The surface this nanobody covers is a patch of β-strands and neighbouring loops on a DUF2158 domain-containing protein from Sphingomonas. Aromatic and aliphatic side chains lie together there, beside a strand carrying both acidic and basic residues. Every structure and outcome that follows is computed, with no binding experiment behind it.

The target: MSEFVKGDTVKLKSSGPVMTVTNVGENYGTPTVWTTWFDGQKKLEGDFPPEALEKYSKPDRSARISSF

The starting nanobody: EVQLQASGGGLVQAGGSLRLSCAASGRTSSLDAMAWFRQAPGKEREFVTAIYLIIGGTSYTDSVKGRFTISRDNAKNTVYLEMNSLKPEDTAVYYCATVLIGGDPFSTRAEDWDYWGQGTQVTVSS

Modelled complex:
């Protein structure tokens, strides 16, 4: 089972947009994560290997404040 | 120093299919992604689909999802666009483009792509 589930917020480990997982499964036997995101008003759909993705969370503002 | 040759366009009736090809030559070892854009008469060039050569995966604009499939042949540095269930709205000049490692392969903005092929006309009649 993938570490990702439908509804997760993810991004590519290399760079790229923040995306929402729309499905997880296999594409012809190959593990695949399907995503969607917007570039302005344009909706995009993608499919990526799970190993290229990581879960995304907003930057931790308390970490910057706590560095006192 | 990368040359792109797009081909495979033509005239087809609505509901029909076409397969476009984009062959890359020259200094191709540094390509990060290849994409198809299209430009309809009187409109700006718009992103259609991309294939990510380093990380793997593909992306599509919403209007072509389920109808268009991008794929590649690594042995020949060629990408393909299989277009099915074509609609009159798909009528456009189709351009392939590449971006080098160091660029932004996830951009849908034409100006962020490094090399461009000549266009190939796709015309879908009703």
């Amino acid at each position: 089972m993938s570490e990702f589930v439908k509804g997760d917020t993810v991004k590519l480990k290399s760079s790229g947009p923040v995306m929402t997982v729309t499905n997880v499964g296999e594409n012809y036997g190959t593990p695949t994560v399907w995503t969607t995101w917007f570039d302005g008003q344009k909706k995009l759909e993608g499919d990526f290997p799970p190993e290229a993705l990581e879960k995304y969370s907003k930057p931790d503002r308390s970490a910057r404040i706590s560095s006192f | 120093e990368v040359q792109l040759q797009a081909s495979g366009g033509g005239l087809v009736q609505a509901g029909g299919s076409l397969r476009l090809s984009c062959a890359a030559s020259g200094r191709t070892s540094s390509l990060d992604a290849m994409a198809w854009f299209r430009q309809a008469p009187g409109k700006e060039r718009e992103f259609v689909t991309a294939i990510y050569l380093i990380i793997g995966g593909t992306s599509y604009t919403d209007s072509v999802k389920g109808r268009f499939t991008i794929s590649r042949d690594n042995a020949k540095n060629t990408v393909y666009l299989e277009m099915n269930s074509l609609k009159p709205e798909d009528t456009a000049v189709y351009y392939c483009a590449t971006v080098l490692i160091g660029g932004d392969p996830f951009s849908t903005r034409a100006e962020d792509w490094d090399y461009w092929g000549q266009g190939t006309q796709v015309t879908v009649s009703s």

Numbering runs sequentially along each chain, without an antibody scheme. At the outset, the binder's T58, Y60 and D62 make backbone hydrogen bonds with the target's D47, E45 and K43, while CDR2 and CDR3 reach over target L12, W37 and F48. Each trial mutates the binder and is compared with the template, the best design so far.

We begin in CDR3 with F106M, and predicted affinity rises. The phenylalanine lies against the target's L12, S15, G16 and P17. Methionine keeps L12 and P17 and trades the others for W37 and F48, perhaps because a flexible, unbranched chain settles easily among these nonpolar groups. M106 enters the template.

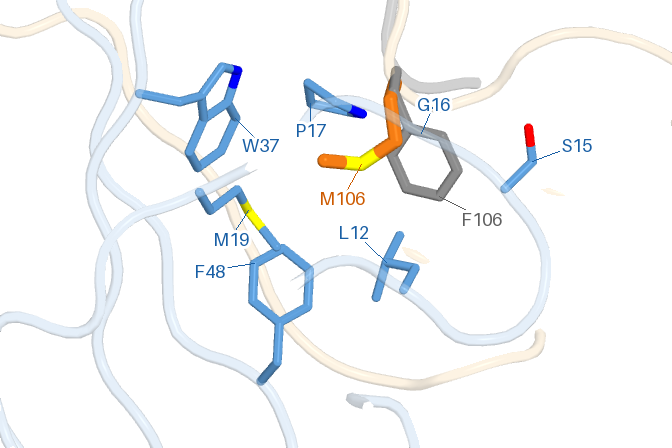
F106M, with the old side chain in gray, the new one in orange, and target residues including L12, P17, W37 and F48 in blue. Here and below, any dashes link polar atoms that lie close in one sampled model; some don't hold up in repeat predictions, and the text doesn't count them.

Next come G56F and T58K in CDR2, and the predicted effect is negative. Lysine keeps the backbone bond to target D47 and replaces threonine's other hydrogen bond with a salt bridge, while binder I55 picks up target A52. The new phenylalanine only grazes target P49. These contacts don't explain the decline, and we keep neither mutation.

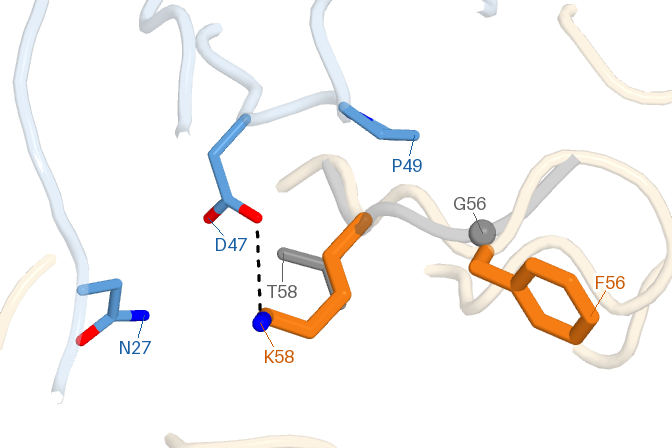
G56F and T58K with target N27, D47 and P49.

With I55L and G57S, predicted affinity falls sharply. In the template, I55 rests on target L12 and F48, and G57 skims D47, F48 and P49. The variant cannot be placed reliably on the target. Either the reshaped side chain at 55 or the lost glycine could be responsible.

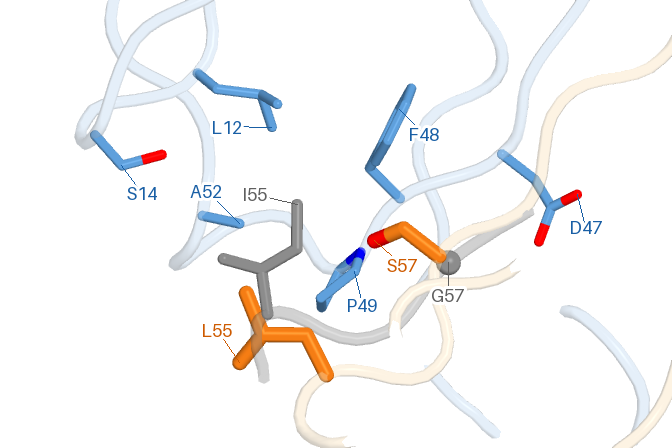
I55L and G57S laid onto the earlier pose, with target L12, D47, F48 and P49.

G56F by itself is far inferior by the score. The glycine's light touch on target F48 and P49 gives way to an uncertain binding position, suggesting that the loop accommodates a ring poorly. Since the loss was milder alongside T58K, that lysine may have been compensating.

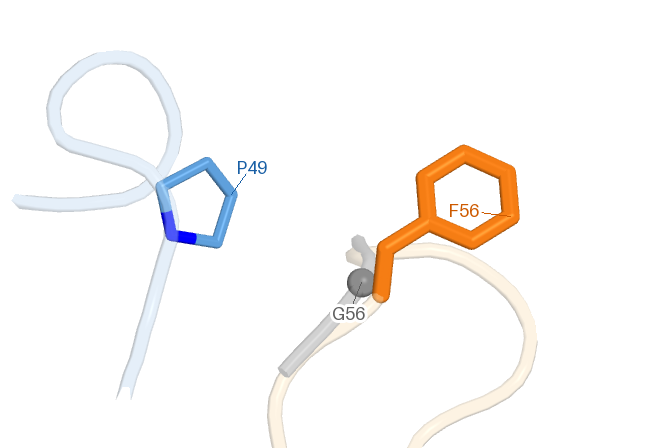
G56F with target P49.

For Y52E, also in CDR2, the predicted effect is strongly negative. Tyrosine sits against target F48, whereas with glutamate no dependable complex emerges. A carboxylate is probably a poor neighbour for that nonpolar ring.

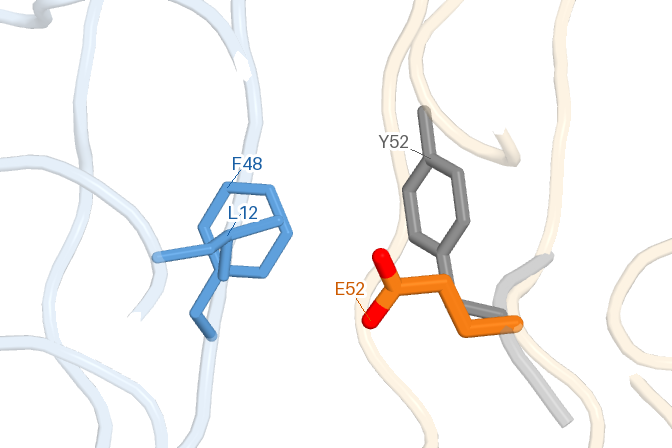
Y52E laid onto the earlier pose, with target L12 and F48.

Now we take Y52R with S59D, and predicted affinity falls steeply. The original residues contact target F48 and W37 respectively, and the variant has no trustworthy placement. Both mutations bring charge to the aromatic patch, a plausible cost, though we cannot apportion it. The template still differs from the start only at 106.

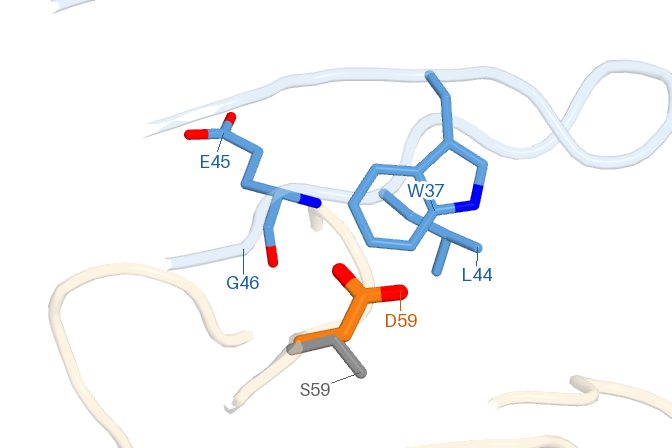
S59D laid onto the earlier pose, with target W37, L44, E45 and G46.

S30E together with M106F is inferior by the score. Position 30, in CDR1, makes no lasting contact with the target as either residue. Phenylalanine returns to target S15 and G16 and gives up W37 and F48. The reversal at 106 is the likelier cause, since it undoes our first trial.

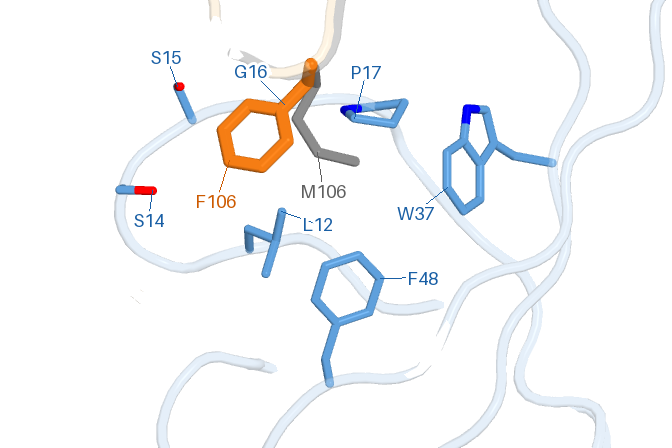
M106F with target L12, S15, G16, P17, W37 and F48.

When we combine I55V and T58R, the predicted effect is positive. The smaller valine holds on to target L12 but lets go of F48. Arginine preserves the backbone bond to target D47, lies against that residue and forms a salt bridge in place of threonine's other hydrogen bond. Charge pairing is an appealing explanation, though neither mutation is tested alone. Both join the template.

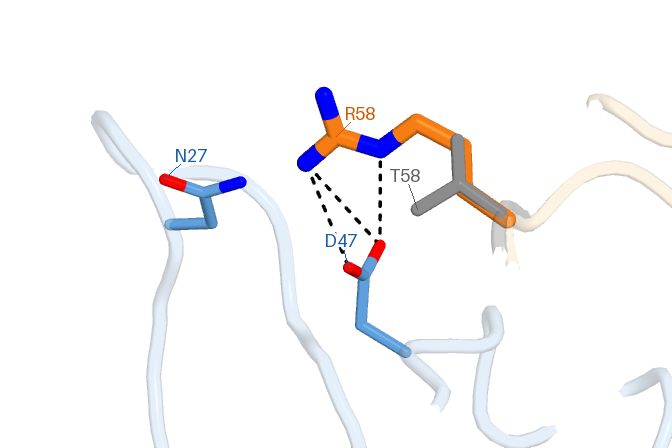
T58R with target N27 and D47.

The next pair, Y52L and S59T, is superior by the score. Leucine only brushes target L12 and F48, so position 52 loses some packing but stays uncharged. Threonine keeps serine's contact with target W37 and also reaches F48. Its extra methyl group may supply what the tyrosine gave up, but the credit belongs to the pair, and we carry both forward.

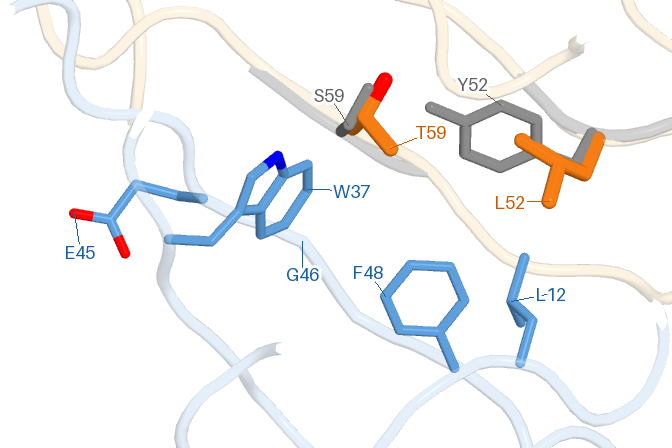
Y52L and S59T with target L12, W37 and F48.

G57K with M106I makes predicted affinity fall a long way. The template has G57 close to target D47, F48 and P49, and M106 among L12, P17, W37 and F48; the variant's position is unresolved. Lysine may crowd the CDR2 loop, or branched isoleucine may fit less well than methionine.

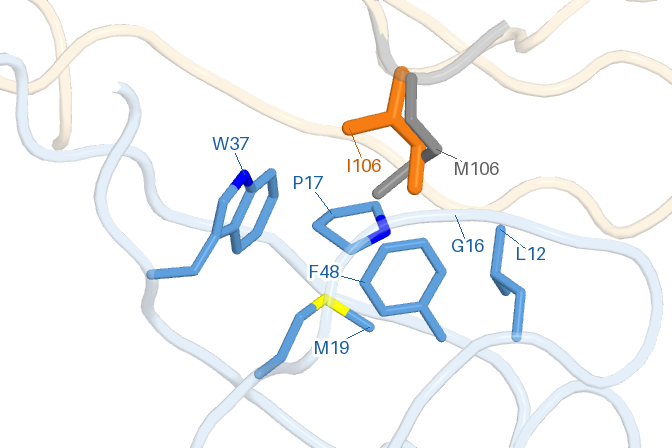
M106I laid onto the earlier pose, with target L12, P17, W37 and F48.

Two tyrosines follow, G57Y and R58Y, with a strongly negative predicted effect. No convincing arrangement with the target is found. Tyrosine cannot reproduce arginine's salt bridge to target D47, and a ring at 57 needs room that glycine never did, so both could contribute.

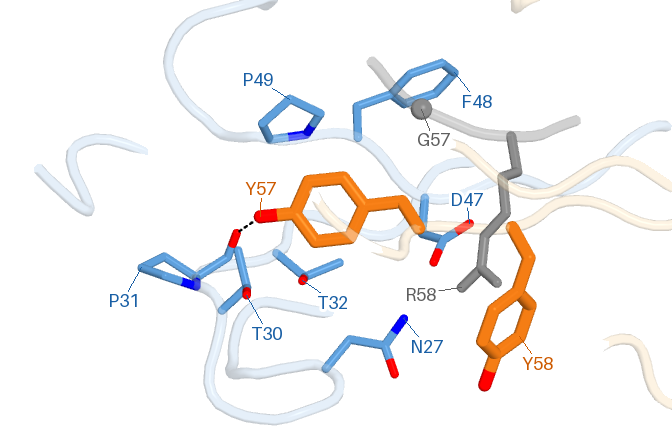
G57Y and R58Y with target N27, D47, F48 and P49.

G57H paired with T59K is much inferior by the score. Again the docking is uncertain. Besides replacing the glycine, this variant puts a long, charged side chain where threonine meets target W37 and F48, which may be a second liability.

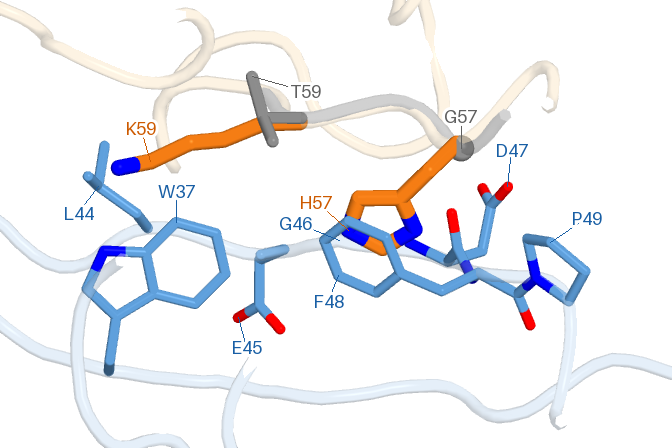
G57H and T59K laid onto the earlier pose, with target W37, D47, F48 and P49.

Back in CDR3, we try M106F and T108S, and predicted affinity falls. This time phenylalanine does reach target W37 and F48, but binder T59 loses its contact with F48. Serine still hydrogen-bonds to target D39, while dropping threonine's hydrogen bond to K42 and its packing against K42 and L44. Both positions may matter, and the template keeps M106 and T108.

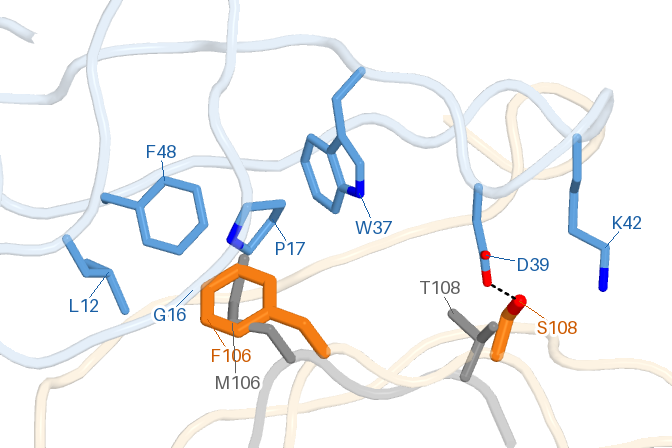
M106F and T108S with target W37, D39, K42 and F48.

For G57W alone, the predicted effect is heavily negative. Where glycine lay lightly along target D47, F48 and P49, tryptophan leaves the complex poorly defined. Here the loss belongs to position 57 itself. Every variant replacing this glycine, even with serine, has fared similarly, suggesting either very little room or a backbone shape that needs glycine.

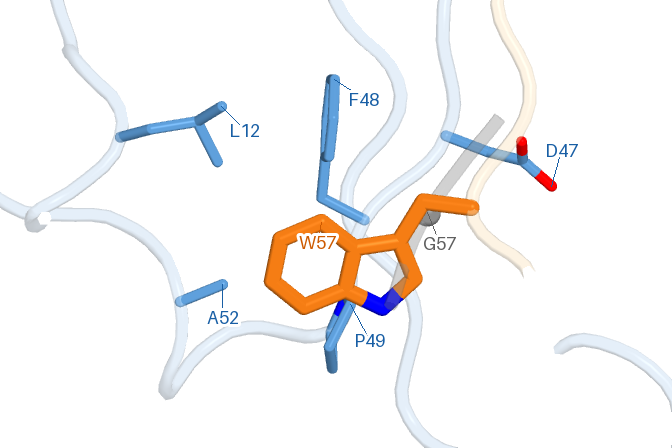
G57W with target L12, D47, F48 and P49.

The combination of R58S and M106F comes out inferior by the score. Serine maintains hydrogen bonding with target D47 but loses the salt bridge and the packing there. Phenylalanine touches all of methionine's partners plus target G16, and binder V55 gains contact with L12. The missing charge pair may contribute, as may a less comfortable fit for the rigid ring.

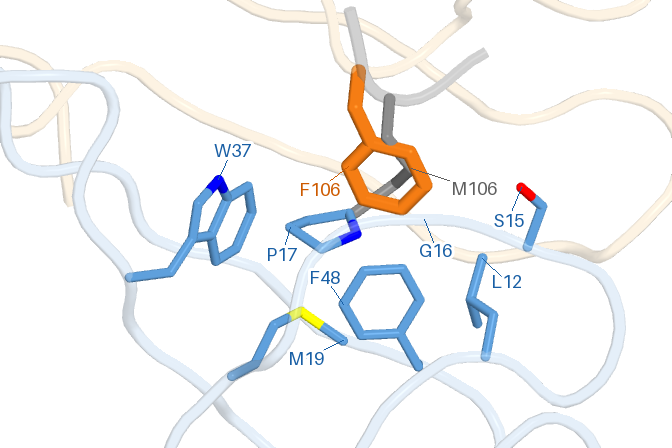
M106F with target L12, G16, P17, W37 and F48.

With R58P, predicted affinity falls dramatically, and no credible binding geometry remains. Proline removes the salt bridge to target D47, but so did serine, in a variant that stayed in place. Proline also lacks a backbone NH and restricts the chain, so it probably disrupts the backbone pairing with D47 that threonine, lysine, arginine and serine all support.

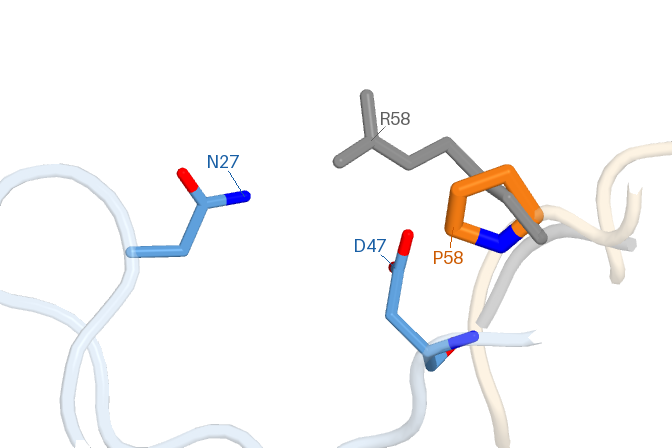
R58P laid onto the earlier pose, with target N27 and D47.

The best design overall therefore carries Y52L, I55V, T58R, S59T and F106M. It is far superior to the start by the score, and its interface is predicted with confidence.

Its sequence: EVQLQASGGGLVQAGGSLRLSCAASGRTSSLDAMAWFRQAPGKEREFVTAILLIVGGRTYTDSVKGRFTISRDNAKNTVYLEMNSLKPEDTAVYYCATVLIGGDPMSTRAEDWDYWGQGTQVTVSS

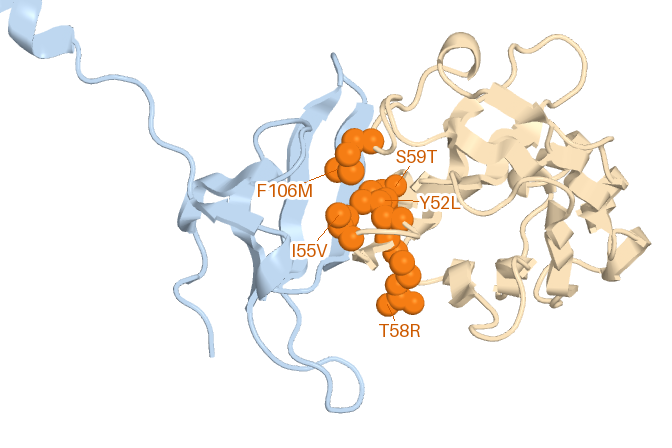
The final complex, with the target in pale blue, the binder in pale orange and the side chains that differ from the start as orange spheres.

So what does this target want? The predictions favor a binder that pairs its backbone with the target's K43, E45 and D47, through binder positions 62, 60 and 58. They favor positive side chains facing the acidic ones, with R58 at target D47 and K65 at target E45. K65 goes unmutated here, as do Y60, D62 and the binder's F47, which rests on target L44.

Over the target's L12, P17, W37 and F48, the predictions favor flexible methionine at 106 and compact threonine at 59, accompanied by nonpolar residues at 52 and 55. At 108 they lean toward threonine, which hydrogen-bonds to target D39 and K42 while packing on L44. They argue against charge at 52 and, less directly, at 59, against a bulky ring at 56, against proline at 58, and against replacing the glycine at 57.